The starting design was a 63-residue minibinder aimed at an HTH lysR-type domain-containing protein from Pseudomonadota. All structures and binding outcomes described here came from computation, not experiment.

Target sequence: MELTRLMLRLYFGDAMLGPGKVRLLEEIAREGSISAAGRAMGMSYKRAWSLVEVMNANFRAPLVESSRGGAKGGGASLTPEGEAVLAAYRRLEQKAVAAGAEEIKRIGDMIAP

Starting binder sequence: MYEPREGETPAERRRRLRRILFDVVIDDIKDIAEELANDESLSPEEKRREFISAVPQIFYEIQ

Backbone model:
């Protein structure tokens, strides 16, 4: 059977980065707001906002920058640090799948149809 | 409630923000349970299936 998903969770002390947080970063980049990103994921606005606050506090610089209301209205985007973290996580996933391909296939050949 | 507090270390703030996140998760789970309990269009088995599907997804999303 083919691999359908690999889930990686990275722990650095009490800071954790996993697939849920990384997907939220992607959706913020795509949608341009935390609210829209939450809707795209079926996630409550409060949960999406709280996750952003946790992520921004875990890193030396924030990963997500949100604009305040006013003449331009609200919105959100990834900072350069957010872009770098997202890219690094996705490259790590790709490397893990590539490096583990033989073991993944061995396990997959043992999966019941 | 997210802003740094006077005298709060960065580590203390991160712990507080994680606590806030878990409180939000608890509220979301409670809301799902209430919505399912009140949904007369769903059978008891359909309500069970929706709940079993929704709660693990919430925990996946915060990781």
């Amino acid at each position: 059977m083919e691999l359908t998903r690999l889930m990686l969770r990275l722990y650095f002390g009490d800071a954790m980065l996993g697939p849920g947080k990384v997907r939220l970063l992607e959706e913020i980049a795509r949608e341009g707001s935390i609210s829209a990103a939450g809707r795209a994921m079926g996630m409550s606005y409060k949960r999406a906002w709280s996750l952003v606050e946790v992520m921004n506090a875990n890193f030396r610089a924030p990963l997500v920058e949100s604009s305040r209301g006013g003449a331009k209205g609200g919105g959100a985007s990834l900072t350069p640090e957010g872009e770098a973290v997202l890219a690094a996580y996705r490259r790590l996933e790709q490397k893990a799948v590539a490096a583990g391909a033989e073991e993944i296939k061995r396990i997959g050949d043992m999966i019941a149809p | 409630m997210y802003e740094p507090r006077e005298g709060e270390t960065p580590a203390e703030r991160r712990r507080r923000l994680r606590r806030i996140l878990f409180d939000v998760v608890i509220d979301d789970i409670k809301d799902i349970a209430e919505e399912l309990a009140n949904d007369e269009s769903l059978s008891p088995e359909e309500k069970r299936r929706e709940f079993i599907s929704a709660v693990p997804q919430i925990f996946y999303e915060i990781q």

The binder's first helix lay along a helical stretch of the target that included Arg47, Ser50, Leu51, Glu53 and Val54, with salt bridges to Arg47, Glu53 and the target's Asp14 in a nearby loop. The end of the second helix also met target Arg47, and the binder's tail reached toward target Arg9, Met16 and Lys21. Each candidate carried substitutions in the binder and was compared with the running best, initially this design.

The first candidate combined Leu21Met and Gln63Lys. Leu21 had packed against target Ser50, Leu51 and Val54, while the terminal Gln63 had hydrogen-bonded to target Arg9 and rested on Met16. Modeling suggested that the binder lost much of its affinity. No reliable pose emerged, though a lysine near target Arg9 could plausibly have caused charge repulsion.

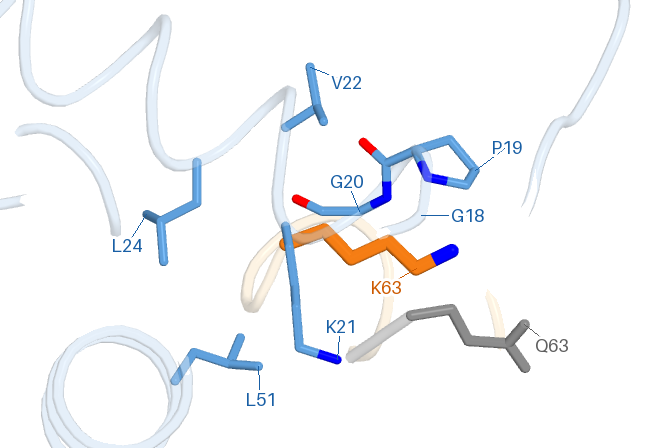
Gln63Lys overlaid on the earlier pose near target Pro19, Gly20 and Lys21, with the old side chain gray, the new one orange and target residues blue. The close-ups each come from a single predicted structure, whose polar contacts are dashed; the text goes by what most predictions agree on, which may be fewer bonds.

Leu17Val and Leu21Ile changed two leucines in the first helix, one resting on target Glu53 and the other on Ser50, Leu51 and Val54. The prediction placed the pair far below the running best, with no dependable binding geometry. Both replacements branch close to the backbone, which may have suited the helix and its packing less well.

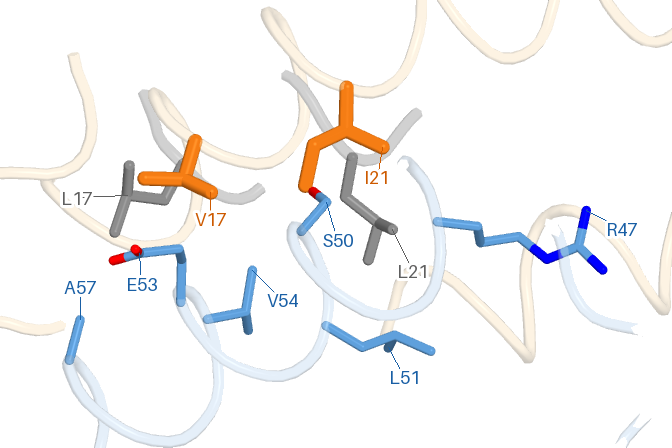
Leu21Ile and Leu17Val overlaid on the earlier pose beside target Ser50, Leu51, Glu53 and Val54.

Next came Leu21Tyr with Glu61Asp. Leu21 faced target Leu51 and Val54, and Glu61, in the second helix, packed on target Met43 and formed a salt bridge with Arg47. With these substitutions, the binder's hold was expected to loosen sharply. The pose was uncertain, but tyrosine may have been too bulky, or aspartate too short.

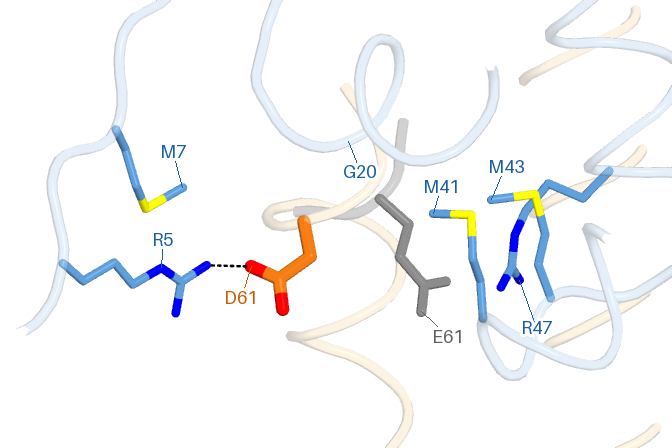
Glu61Asp near target Met41, Met43 and Arg47.

Val25Glu and Glu61Val replaced a valine that only grazed target Arg47 and the glutamate that paired with it. Predicted binding strength was far lower than for the running best. The complex could not be modeled with confidence, so nothing showed that an acid at position 25 could take over the salt bridge.

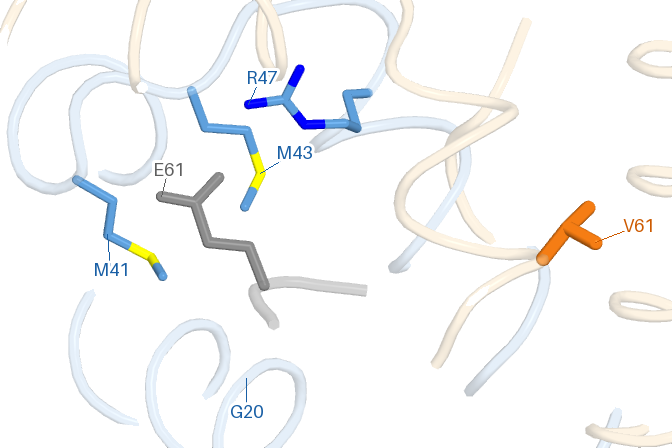
Glu61Val overlaid on the earlier pose near target Met41, Met43 and Arg47.

Leu21Gln and Glu61Gln put amides in place of the leucine on target Leu51 and Val54 and the glutamate beside target Arg47. Applied to this binder, they were predicted to be strongly detrimental. No clear pose formed, and a polar group on that greasy patch was one possible cause.

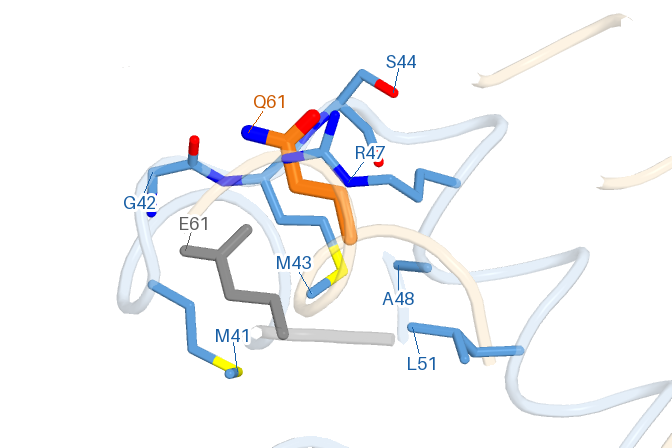
Glu61Gln overlaid on the earlier pose near target Met41, Met43 and Arg47.

Asp28Val and Glu61Ala removed both acids that paired with target Arg47. Asp28, in the first helix, had also hydrogen-bonded to target Ser44. Modeling suggested a large loss of affinity and gave no trustworthy pose. Small nonpolar side chains would probably have left the arginine short of polar partners.

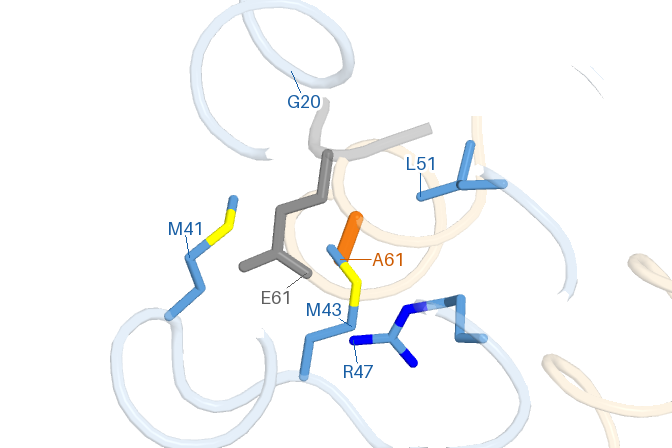
Glu61Ala overlaid on the earlier pose near target Met43 and Arg47.

The seventh candidate paired Asp27Ser with Glu61Gln. Asp27, in the first helix, had no lasting target contact, while Glu61 touched target Met43 and Arg47. The prediction put this design above the running best, and both substitutions were carried forward. Ser27 hydrogen-bonded to target Lys46. Gln61 stayed on target Met43 and hydrogen-bonded to both Arg47 and the backbone of Met41. An amide can donate as well as accept hydrogen bonds, which may have repaid the lost salt bridge, although the credit could not be divided. The result also cast suspicion on Leu21Gln in the earlier pairing.

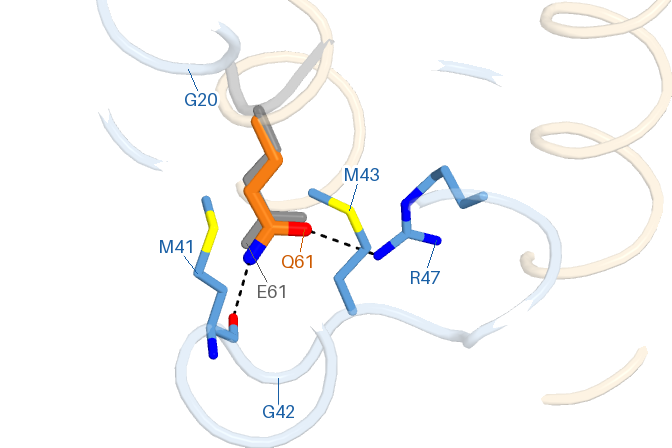
Glu61Gln among target Met41, Met43 and Arg47.

Arg18Tyr and Gln61Phe brought in aromatic rings. Arg18, in the first helix, had formed a salt bridge with target Asp14, and Gln61 had linked target Met41 and Arg47. The binder's grip was expected to weaken greatly. Tyr18 found target Val54 and Asn58, and Phe61 packed on target Gly20, Met41 and Met43. However, the binder's Arg14 also lost its bridge to Asp14, and its Ile62 lost a backbone hydrogen bond to target Lys21. The new packing apparently could not replace those polar links.

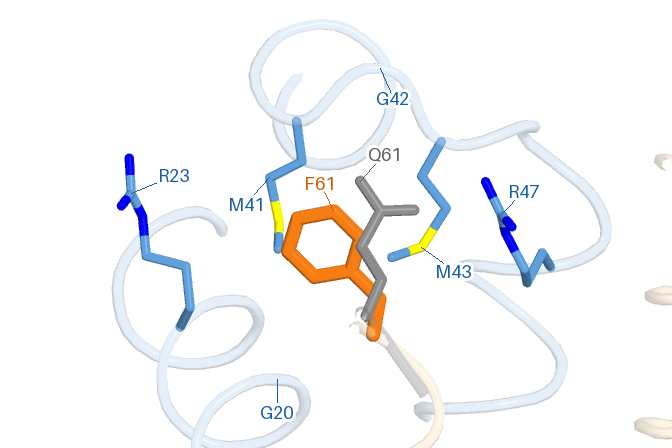
Gln61Phe near target Gly20, Met41, Met43 and Arg47.

Ala33Gly and Glu35Arg altered first-helix positions with no persistent target contact. Computed binding strength was higher than for the running best, so both were kept. Neither new residue engaged the target steadily, and the contacts did not explain the gain.

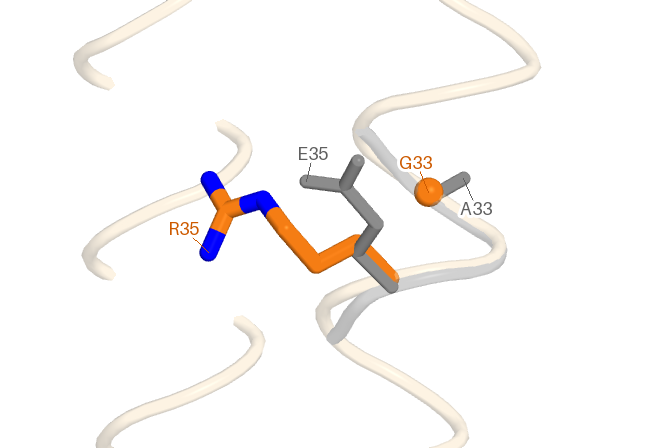
Ala33Gly and Glu35Arg, with no target residue close enough to be drawn.

Arg13His and Gln61Asn changed the first-helix arginine that paired with target Glu53 and the glutamine spanning target Met41 and Arg47. Together they were predicted to be detrimental to binding. His13 made no stable contact, and Asn61 kept only the packing on target Met43. Asparagine offers the same amide one carbon closer to the backbone, probably too short a reach here.

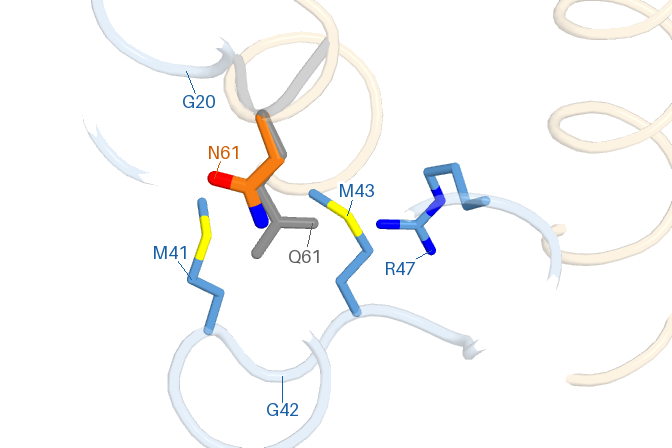
Gln61Asn near target Met41, Met43 and Arg47.

Leu21Ile returned, this time with Gln63Glu. In the running best, Leu21 sat on target Leu51 and Val54, and Gln63 touched target Arg9 and Met16. Modeling suggested that the binder lost affinity. Ile21 packed on target Ser50, Leu51 and Val54, while Glu63 formed a salt bridge with target Arg9 and backbone hydrogen bonds with Gly20 and Lys21. The binder's Leu17 shifted from target Glu53 to Val54. These reasonable-looking contacts left the decline unexplained.

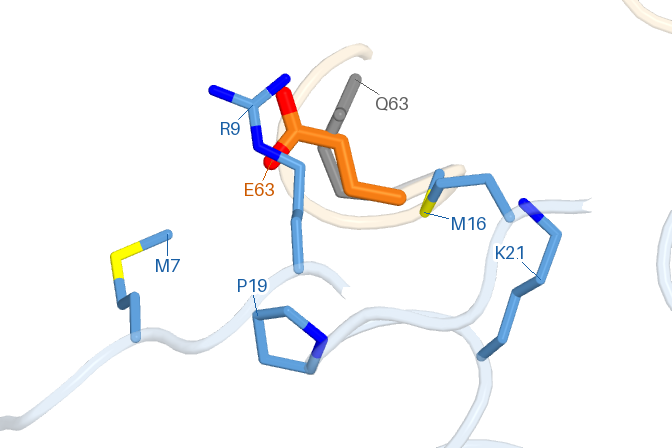
Gln63Glu near target Arg9, Met16 and Lys21.

Ile62Phe and Gln63Val rebuilt the binder's C-terminal end. Ile62 had packed on target Arg47 and Leu51 and bonded through its backbone to Lys21, and Gln63 had engaged target Arg9. The prediction placed the variant far below the running best. Phe62 merely brushed target Met16, Val63 made backbone hydrogen bonds to target Arg9 and Tyr11, and the binder's Gln61 left target Met41 and Met43. The tail seemed to have been displaced, perhaps because the ring did not fit the isoleucine's space.

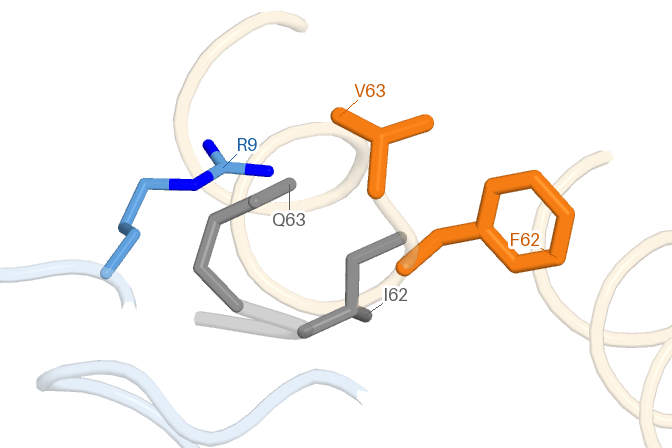
Gln63Val and Ile62Phe near target Arg9, with the old binder overlaid on the new pose.

Arg14Ile and Leu21His both fell in the first helix. Arg14 had bridged to target Asp14 and packed on Ala57, and Leu21 had covered target Leu51 and Val54. With this pair present, the hold was expected to slacken greatly. Ile14 kept only the Ala57 contact. His21 hydrogen-bonded to target Ser50 but left Val54, and the binder's Ile62 lost its bond to target Lys21. Giving up a salt bridge and some nonpolar packing likely outweighed the new hydrogen bond.

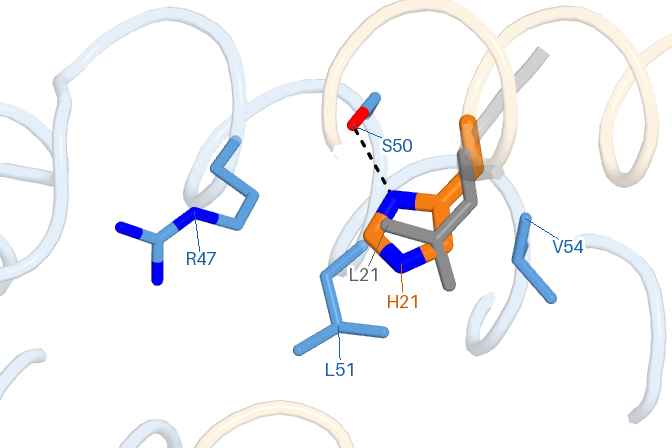
Leu21His beside target Ser50, Leu51 and Val54.

Arg18Gly and Asp28Gln removed the charges facing target Asp14 and Arg47, respectively. Modeled binding strength was far lower than for the running best. Gly18 scarcely reached target Val54, and Gln28 hydrogen-bonded to target Arg47 but no longer to Ser44. The binder's Arg14 salt bridge and Ile62 backbone bond disappeared too. The first helix had probably lost its charged anchors, and glycine may also have destabilized it.

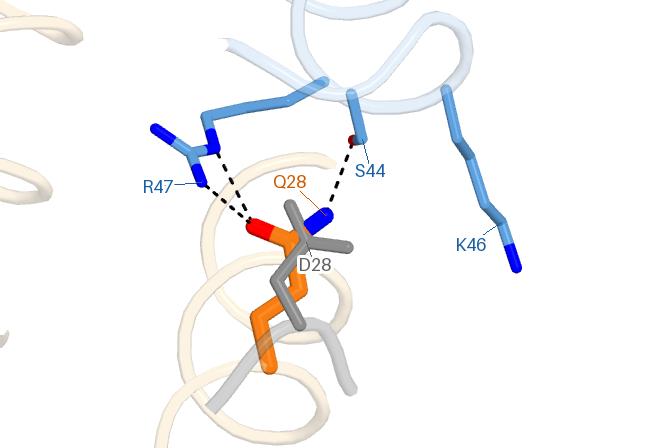
Asp28Gln near target Ser44, Lys46 and Arg47.

Arg13Tyr and Gln61His replaced the partner of target Glu53 and the glutamine between target Met41 and Arg47. The combination was predicted to harm binding. Tyr13 packed on target Ala57, while His61 reproduced the glutamine's hydrogen bonds and packed on target Met41 and Met43. With position 61 so well mimicked, the missing Glu53 salt bridge was a plausible cause, though other contacts also shifted.

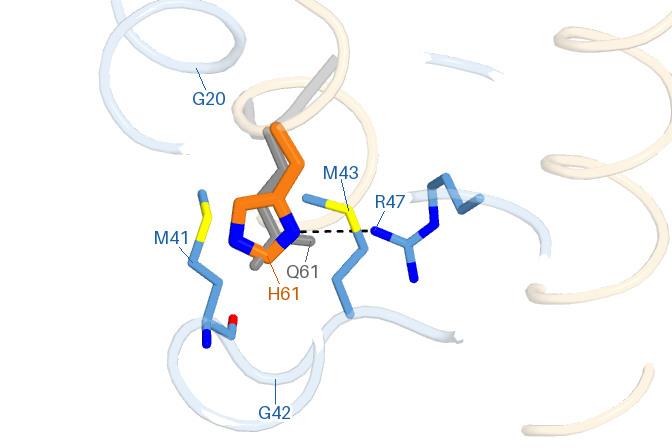
Gln61His among target Met41, Met43 and Arg47.

Leu21Gln and Gln61Ser changed the leucine on target Leu51 and Val54 and the glutamine touching target Met41, Met43 and Arg47. Modeling pointed to a steep drop in affinity. Gln21 packed on target Ser50 and Val54 but not Leu51, and Ser61 retained only the bond to target Arg47. Serine was presumably too small to span its site, and glutamine too polar for the leucine's.

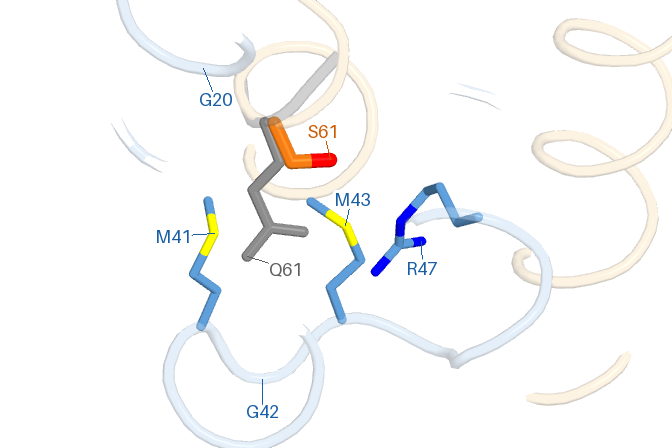
Gln61Ser near target Met41, Met43 and Arg47.

Asp28His and Ile62Met altered two neighbors of target Arg47: the aspartate that paired with it and the isoleucine that lay against it and Leu51. The prediction ranked them far below the running best, without a credible pose. Loss of the negative charge or of isoleucine's compact shape could have been responsible.

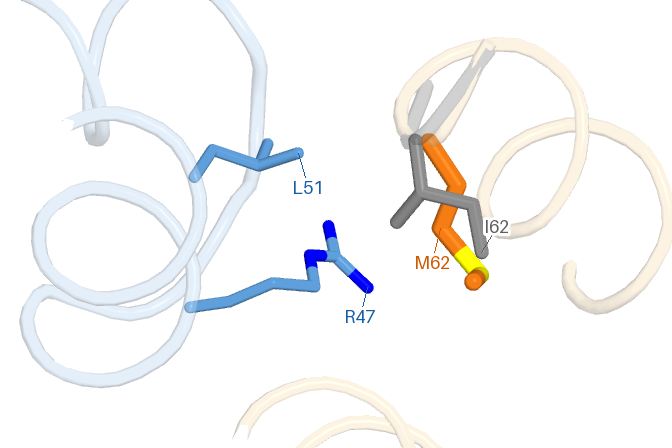
Ile62Met beside target Arg47 and Leu51.

Asp28Glu and Gln63Phe lengthened the acid facing target Ser44 and Arg47 and replaced the amide bonded to target Arg9. The binder's hold was expected to loosen considerably. Glu28 preserved the aspartate's interactions, but Phe63 made only glancing contact with target Arg9 and Met16, and the binder's Arg14 lost its salt bridge. That made the phenylalanine the likelier cause.

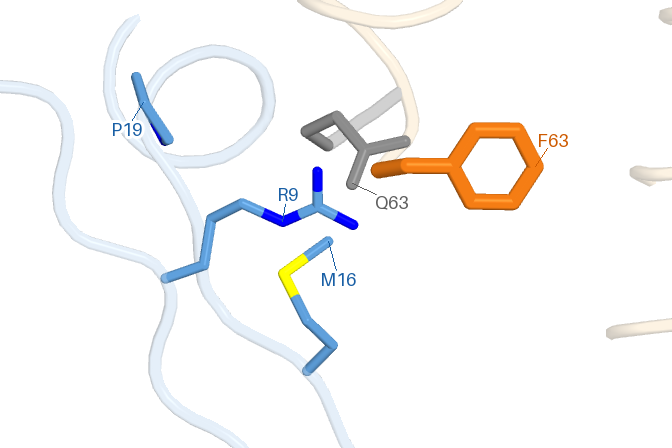
Gln63Phe near target Arg9, Met16 and Pro19.

Met1Gln and Pro56Ala changed the N-terminal residue and a proline in the second helix, neither in steady contact with the target. Predicted binding strength was higher than for the running best, and both were retained. The new residues also made no steady contact, although the binder's Leu21 regained a backbone hydrogen bond to target Ser50 seen in the starting design. Alanine may have steadied the helix leading into the tail, but neither substitution was tested alone.

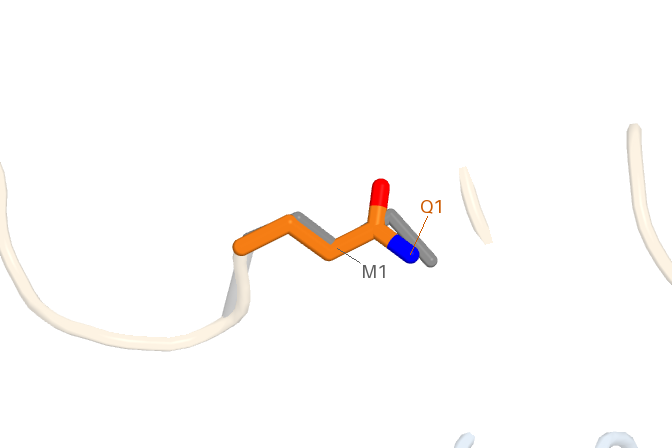
Met1Gln, with no target residue close enough to be drawn.

That candidate was the best overall, carrying Met1Gln, Asp27Ser, Ala33Gly, Glu35Arg, Pro56Ala and Glu61Gln. It was predicted to bind far better than the starting design, with a confidently modeled interface.

Final binder sequence: QYEPREGETPAERRRRLRRILFDVVISDIKDIGERLANDESLSPEEKRREFISAVAQIFYQIQ

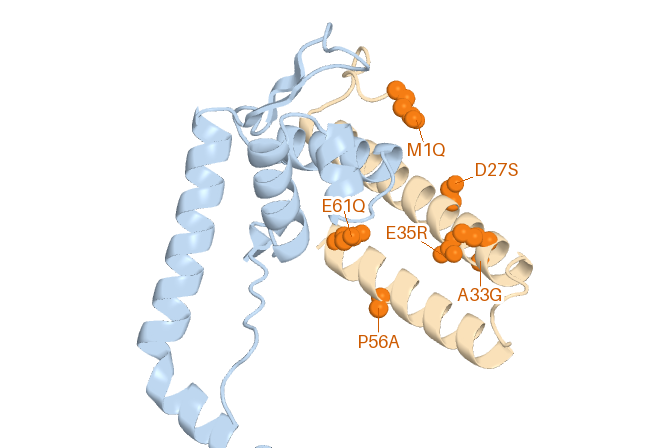
The whole final complex, with the target pale blue, the binder pale orange and side chains that differ from the start as orange spheres.

For this target, the predictions favored a nonpolar center flanked by well-placed polar groups. At the center, they favored the binder's Leu21 on target Ser50, Leu51 and Val54, and its Ile62 on target Arg47 and Leu51. Around that arginine, they favored an acid at binder position 28 and a long, neutral hydrogen-bonding side chain at 61, with glutamine also reaching the backbone of target Met41. Arginines at binder positions 14 and 18 suited target Asp14, and Gln63 suited target Arg9 and Met16. The binder's Tyr2, Leu17, Val24, Ile58 and Tyr60 supplied further packing. Its Arg13 and Ser27 were less certain contributors, since neither appeared among the final contacts.

The predictions disfavored replacing Leu21, shortening residue 61, removing the charges facing target Asp14 and Arg47, and putting phenylalanine at binder positions 61 to 63. Because substitutions always came in pairs, each of these preferences remained an inference. The modeled gains came from designs that preserved the core, refined a polar contact or changed positions outside the interface.